Nanobody mutations against a Synergistales DsrE family protein

Target, a DsrE family protein from Synergistales: MSADTSGQLLVLWTSTERETVDNMVFLYTMNSKIKGWWEEVTLLIWGSTARLVAEDETIRENIQGFLENGIRVIACRKCAENLGVAEKLESMGIEVFYTGEFLTEWMKSGKALLSV

Starting nanobody, numbered sequentially along the chain: DVQLVESGGGLVQPGGSLRLSCAASGRTSSHFAVGWFRQAPGKAREFVVAIISENFTLDAVSLEGRFTISRDNAKNTVYLQINSLRPEDTAVYYCASPEPGRGLRLDEPENYKYWGQGTLVTVSS

Computed backbone of the complex, before any changes:
């Protein structure tokens, strides 16, 4: 394990269960950054969570908080298009692209992945 | 441009309480971070507490939970409630905010770009 790769975390977020989102996914994502546990934190929106982001105001406010505080927020374009929300996510400042190769390369490089 | 103004400092007796305010202008985001620091005479500036929202705060462990932070987004103001005041809490208290979007750990003063002028808290009998 290289020290150069140990400061990067990818949070793959697929669960829409609200207690888990509020009390684990969002809590860890923000605290990881603001407490200095990880130098770079990326939240990857994949699956039905794309609809949740597009439709829930409280969720959108949390996403804006992540962006304001230097957390990278990205989303799977295929899922967002299938759910009809790609433009909404882009309008919020979320990077939307075909993330399969990105996730594959992340995992093959041995960087930290938290799947929730 | 971002400006921060502290208020609420004063003279209090040991065991008393005080509420400090940090009013922000030039910043409209409900998610900008605000940190509180303090500096006693002859000492280095010390981290006290920071807030992004009620769910995202960071406290200095040595303060034993006597400092409570909150924010009122409608007034664009952050509050620091200090309870069970002790003589060693005597210091100038500063609020500060980092540059938006930069995203750094909040307990280091070097990560803050905008600083208020400070408000003095004196604890003595």
């Amino acid at each position: 394990m290289s020290a150069d790769t140990s400061g990067q975390l990818l949070v793959l977020w697929t669960s829409t269960e609200r207690e888990t989102v509020d009390n684990m996914v969002f809590l860890y994502t923000m605290n990881s950054k603001i407490k200095g546990w990880w130098e770079e934190v990326t939240l990857l929106i994949w699956g039905s969570t794309a609809r949740l982001v597009a439709e829930d105001e409280t969720i959108r406010e949390n996403i804006q908080g992540f962006l304001e505080n230097g957390i990278r927020v990205i989303a799977c374009r295929k899922c967002a298009e299938n759910l009809g929300v790609a433009e909404k996510l882009e309008s919020m400042g979320i990077e939307v692209f075909y993330t399969g190769e990105f996730l594959t390369e992340w995992m093959k490089s041995g960087k930290a992945l938290l799947s929730v | 441009d971002v400006q921060l103004v502290e208020s609420g400092g004063g003279l209090v007796q040991p065991g008393g309480s005080l509420r400090l305010s940090c009013a922000a202008s030039g910043r409209t985001s409900s998610h900008f971070a605000v940190g509180w620091f303090r500096q006693a005479p002859g000492k280095a500036r010390e981290f006290v507490v920071a807030i992004i929202s009620e769910n995202f705060t960071l406290d200095a462990v040595s303060l034993e939970g006597r400092f409570t932070i909150s924010r009122d987004n409608a007034k664009n103001t952050v509050y620091l409630q200090i309870n069970s005041l002790r003589p060693e809490d005597t210091a100038v208290y500063y609020c500060a905010s980092p540059e938006p979007g930069r995203g750094l750990r909040l307990d280091e003063p070097e990560n803050y770009k905008y600083w208020g002028q400070g408000t003095l808290v004196t604890v003595s009998s």

All structures and binding changes described here were predicted computationally, and none was confirmed by measurement.

The first mutant tried was L58->I, in CDR2, and modelled binding dropped. The leucine had packed against target K35, and the isoleucine reached both I34 and K35. The added contact did not explain the loss, although branching next to the backbone may have fitted this spot less well. The starting nanobody remained the best design so far.

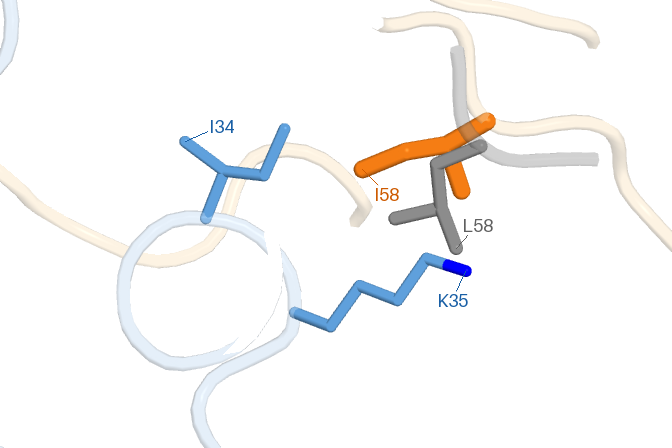
L58->I beside target I34 and K35, with the old side chain in gray, the new one in orange and target residues in blue. In every panel, a dashed line is a polar contact in that particular model; a bond that most other predictions lack is treated as absent in the text.

Introduced into CDR3, L106->V was a predicted setback for binding. L106 had made a backbone-to-backbone hydrogen bond with target I34 while its side chain rested on the same residue. The mutant could not be placed confidently on the target. Valine is a carbon shorter and perhaps could not maintain both interactions, so leucine stayed.

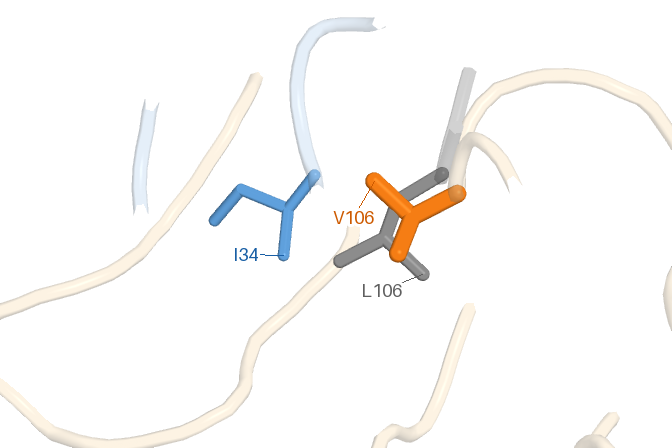
L106->V with target I34.

Per the model, F56->I in CDR2 probably lowered affinity sharply. The phenyl ring had lain against F26, L27 and M30, a hydrophobic patch on a helical part of the target. Isoleucine gave no reliable binding mode, suggesting that hydrophobicity alone was not enough here, and the mutation was discarded.

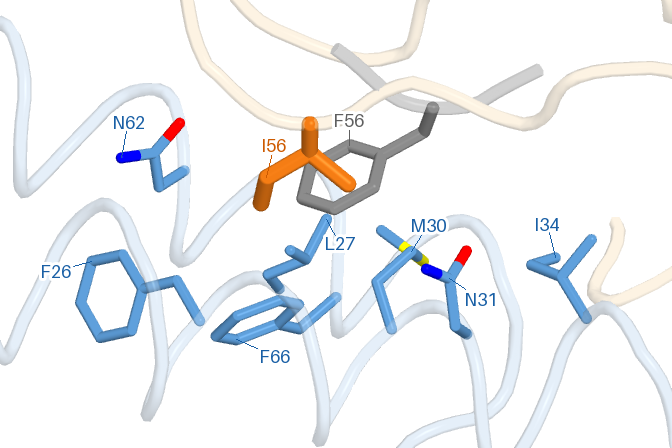
F56->I among target residues including F26, L27 and M30.

With F32->Y in CDR1, predicted binding held steady. The phenylalanine had only grazed target E68, whereas the tyrosine packed against it. The closer contact brought no clear benefit, and the starting sequence was kept.

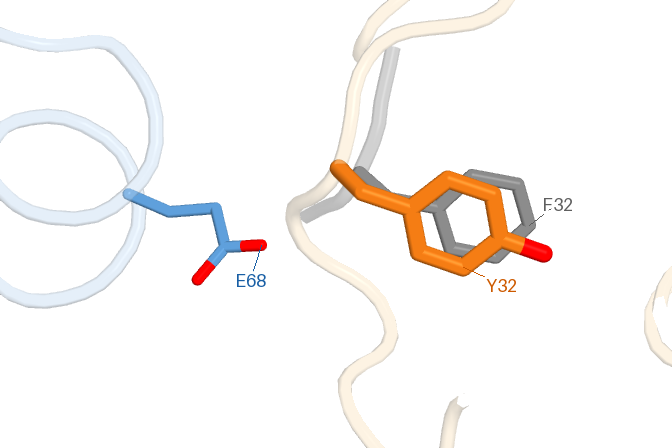
F32->Y next to target E68.

G103->W in CDR3 was a major setback for computed binding. The glycine backbone had formed a hydrogen bond to target K33, and with tryptophan the complex became uncertain. A loop running this close to the target probably had no room for the large indole ring. Glycine was retained.

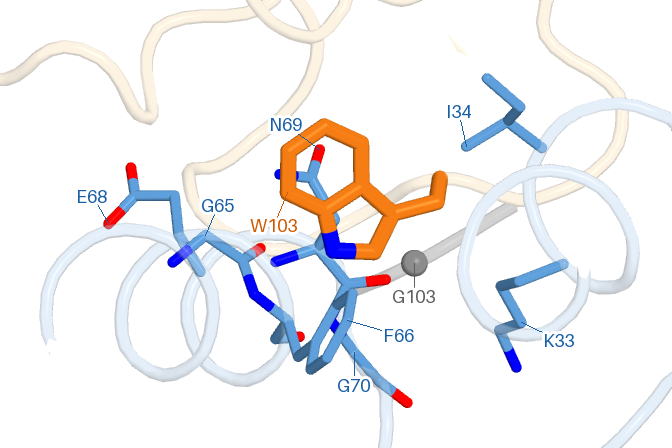
G103->W laid onto the earlier design's pose, near target residues including K33, I34 and N69.

According to the model, G103->A left affinity about the same. The hydrogen bond to target K33 gave way to packing against target N69, and the salt bridge from binder R27 to target E68 disappeared. The position evidently had space for a methyl group, but the exchange offered no net gain and was not adopted.

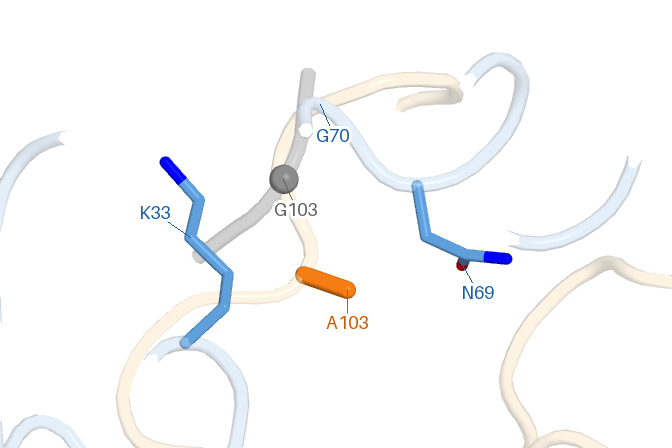
G103->A with target K33, N69 and G70.

When G101->L was tried in CDR3, modelled binding fell steeply. G101 had been hydrogen bonded to target E68, backbone to backbone, and the leucine mutant had no dependable placement. A bulky side chain may have blocked that close approach or disfavored a loop shape that glycine allowed. The mutation was dropped.

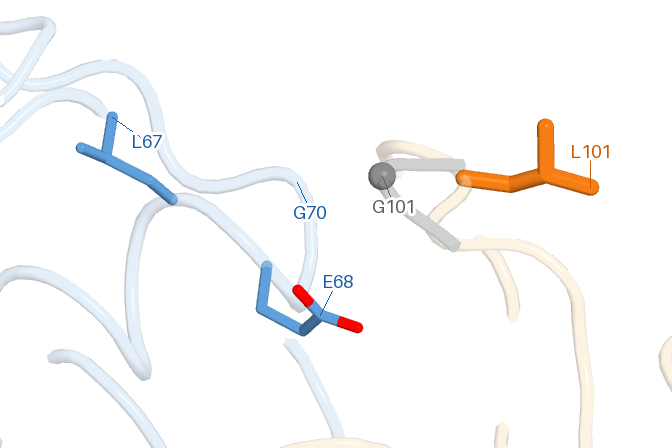
G101->L laid onto the earlier design's pose, with target L67, E68 and G70.

Introduced into the starting nanobody, F56->L was a large predicted setback. The ring's packing on target F26, L27 and M30 was not replaced by any arrangement the model could settle on. Leucine branches farther from the backbone than isoleucine, so the shared problem was more likely the missing flat ring. F56 stayed.

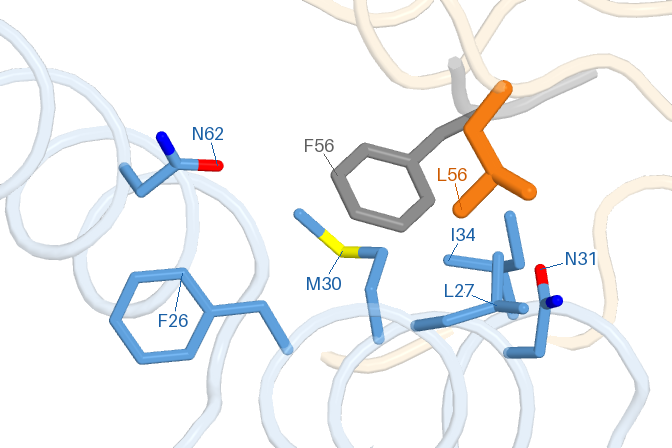
F56->L laid onto the earlier design's pose, near target residues including F26, L27 and M30.

Per the model, F56->V probably reduced affinity greatly. Valine offered even less surface to target F26, L27 and M30, and again no trustworthy complex emerged. This fitted the idea that the patch needed a broad aromatic face. The starting nanobody was still the best design so far.

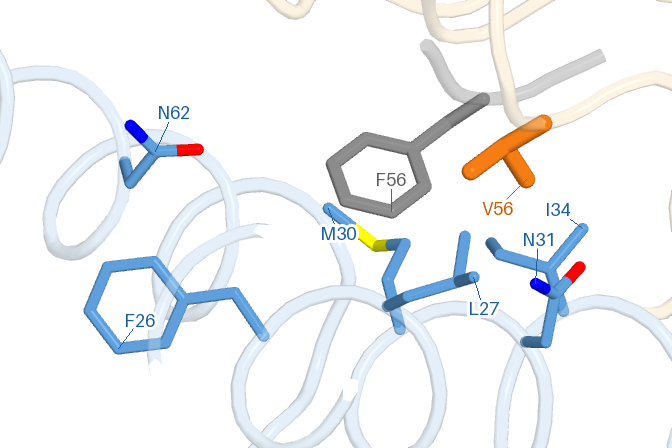
F56->V beside target residues including F26, L27 and M30.

On trying R102->K in CDR3, predicted binding rose. The arginine had brushed target E68 and G70, and the lysine only brushed E68. Both carry a positive charge, and these faint contacts did not account for the gain. This mutant became the best design so far.

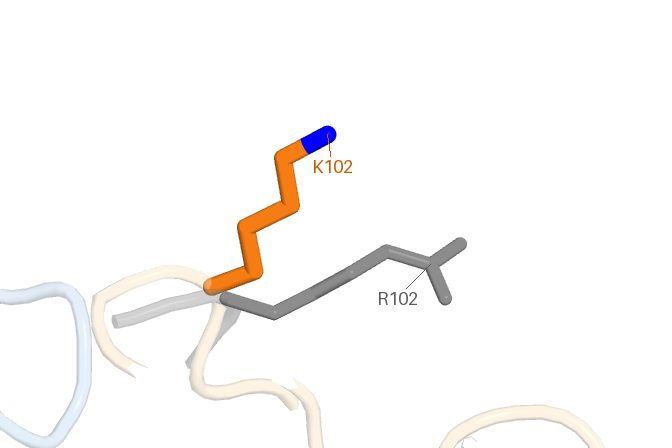
R102->K, with no target residue close enough to be drawn.

Introduced on top of K102, I52->H in CDR2 was a severe setback for modelled binding. The isoleucine had nestled against target M30, I34 and N69, and the histidine mutant could not be positioned with confidence. A polar imidazole probably suited the greasy methionine and isoleucine side chains poorly. I52 was kept.

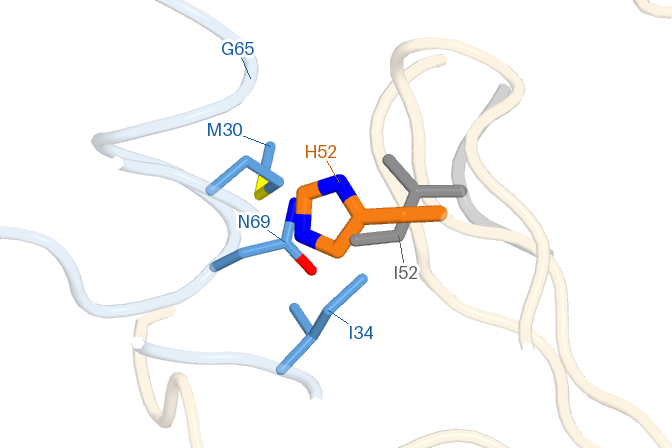
I52->H laid onto the earlier design's pose, with target M30, I34, G65 and N69.

The model indicated that L104->G in CDR3 probably boosted affinity. The leucine had made only glancing contact with target K33 and I34, and the glycine kept these while also skimming N69. Removing a side chain that did little packing may have let the loop settle more comfortably. G104 joined K102 in the best design so far.

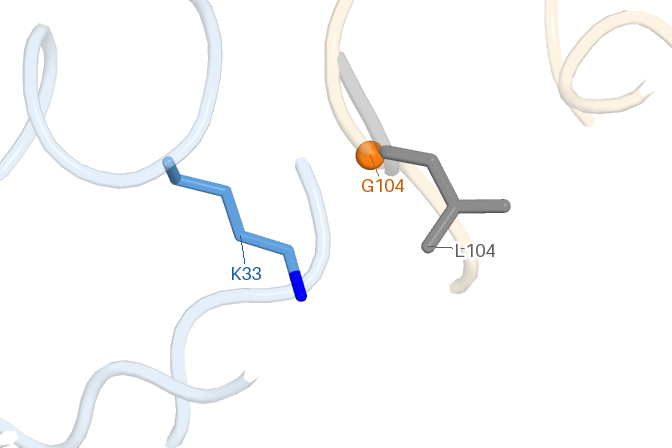
L104->G near target K33.

With F32->I, computed binding rose. In this background the phenylalanine packed on target E68, as did the isoleucine, so the contact changes lay around it. Binder S29 regained a hydrogen bond to target E68, and the backbone of binder A33 formed one to target N69. Meanwhile binder R27 lost its salt bridge to E68, and binder H31 stopped packing on target G65 and E68. The smaller side chain may have reseated CDR1 in favor of hydrogen bonding. I32 was carried forward with K102 and G104.

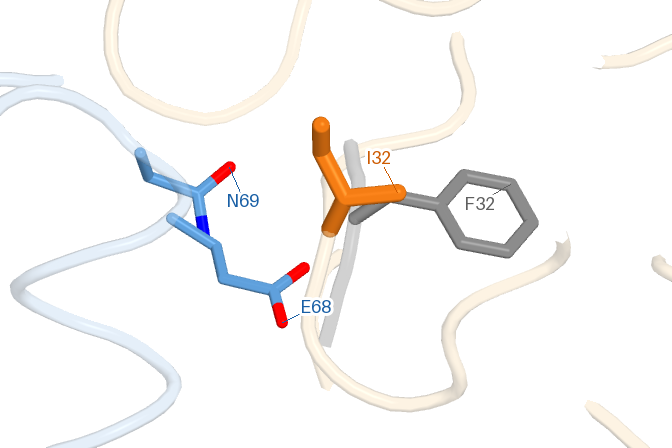
F32->I with target E68 and N69.

Introduced into CDR3, E99->H was a neutral change for predicted binding. Both side chains made only marginal contact with target E68. Removing a negative charge near a glutamate could have relieved repulsion, but the position was apparently too peripheral for that to matter. E99 remained.

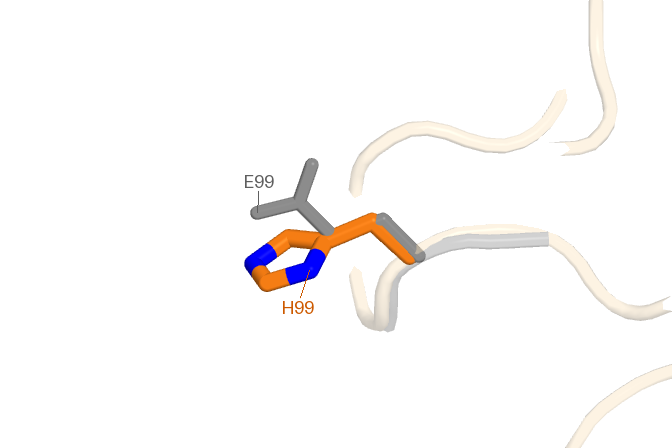
E99->H, with no target residue near enough to be drawn.

Per the model, I32->M probably lowered affinity. The isoleucine had packed against target E68, whereas the methionine scarcely reached it. Binder H31 recovered its packing on target G65 and E68, but that did not compensate. The flexible methionine may have supported the loop less well than the compact isoleucine, which was retained.

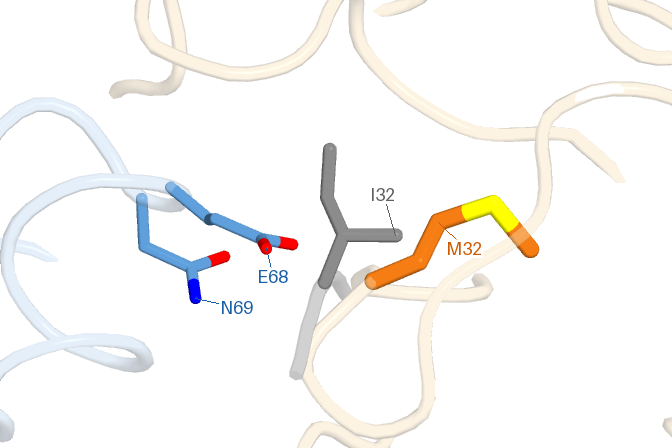
I32->M with target E68 and N69.

When L58->F was tried, modelled binding held steady. The ring added target I34 to the leucine's contact with K35. Elsewhere, binder H31 gained packing on target E68, binder F56 on target F26, and binder R105 on target K35. As with isoleucine at this position, wider contact brought no predicted advantage, and L58 was kept.

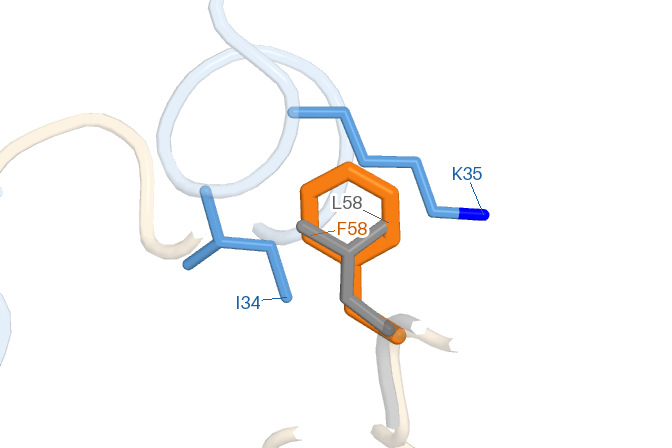
L58->F beside target I34 and K35.

Introduced into the best design so far, F56->Y was predicted to be neutral for binding. Tyrosine preserved the packing on target L27 and M30 and added a hydrogen bond to the backbone of target F26. Its tolerance, unlike the aliphatic replacements, supported the need for an aromatic ring. The new bond may only have repaid the cost of taking a hydroxyl out of water, and F56 stayed.

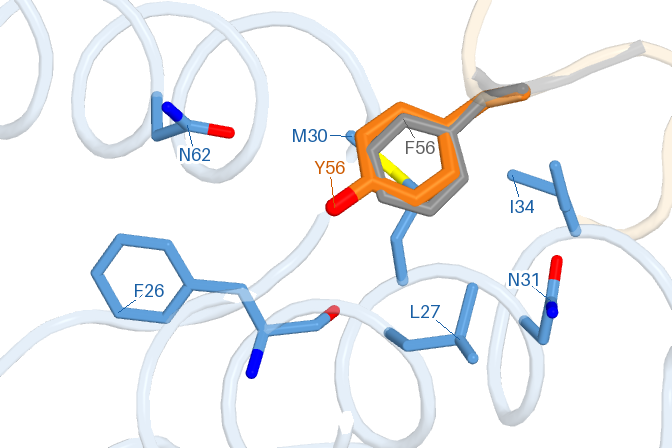
F56->Y among target residues including F26, L27 and M30.

Per the model, G104->V probably weakened affinity substantially. Valine still grazed target K33 and I34 but lost the light touch on N69, while binder F56 gained packing on target F26. These small shifts did not explain so large a drop. Since glycine had also outperformed leucine, the loop probably benefited from flexibility or lack of bulk here, and G104 was retained.

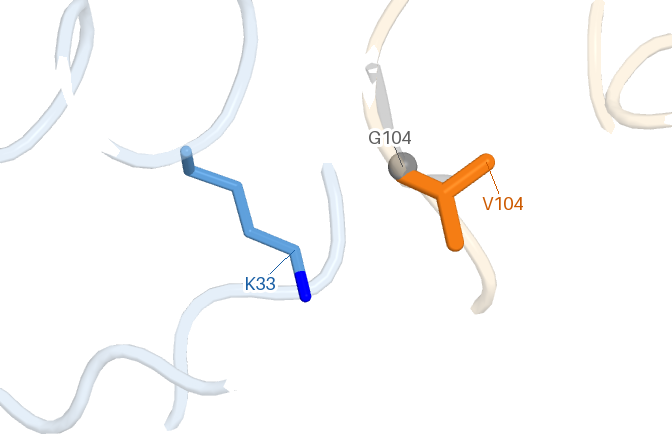
G104->V near target K33.

The best design overall carried F32->I + R102->K + L104->G, had a confidently modelled interface and was predicted to bind far better than the starting nanobody: DVQLVESGGGLVQPGGSLRLSCAASGRTSSHIAVGWFRQAPGKAREFVVAIISENFTLDAVSLEGRFTISRDNAKNTVYLQINSLRPEDTAVYYCASPEPGKGGRLDEPENYKYWGQGTLVTVSS

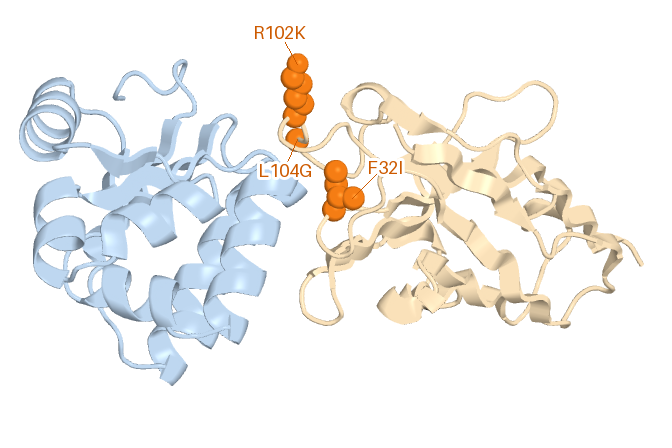
The whole final complex, with the target in pale blue, the binder in pale orange and side chains that differ from the start as orange spheres.

Taken together, the predictions favored hydrophobic cover for target L27, M30 and I34. This came from an aromatic ring at binder position 56, either F or Y, along with isoleucine at 52 and leucine at 106. Leucine at 58 was sufficient against target K35, and binder R105 rested on target G36. Around target E61, E68 and N69, they favored hydrogen bonds from binder S29, H31 and the A33 backbone, with isoleucine at 32 packed on E68.

In CDR3, the predictions favored backbone pairing of binder G101 with target E68 and of binder L106 with target I34, in a loop with little bulk: glycine at 101 and 104, glycine or alanine at 103, and lysine over arginine at 102. The changes they disfavored most were aliphatic residues at 56, histidine at 52, and large or branched side chains in place of those glycines, followed by valine at 106, isoleucine at 58 and methionine at 32.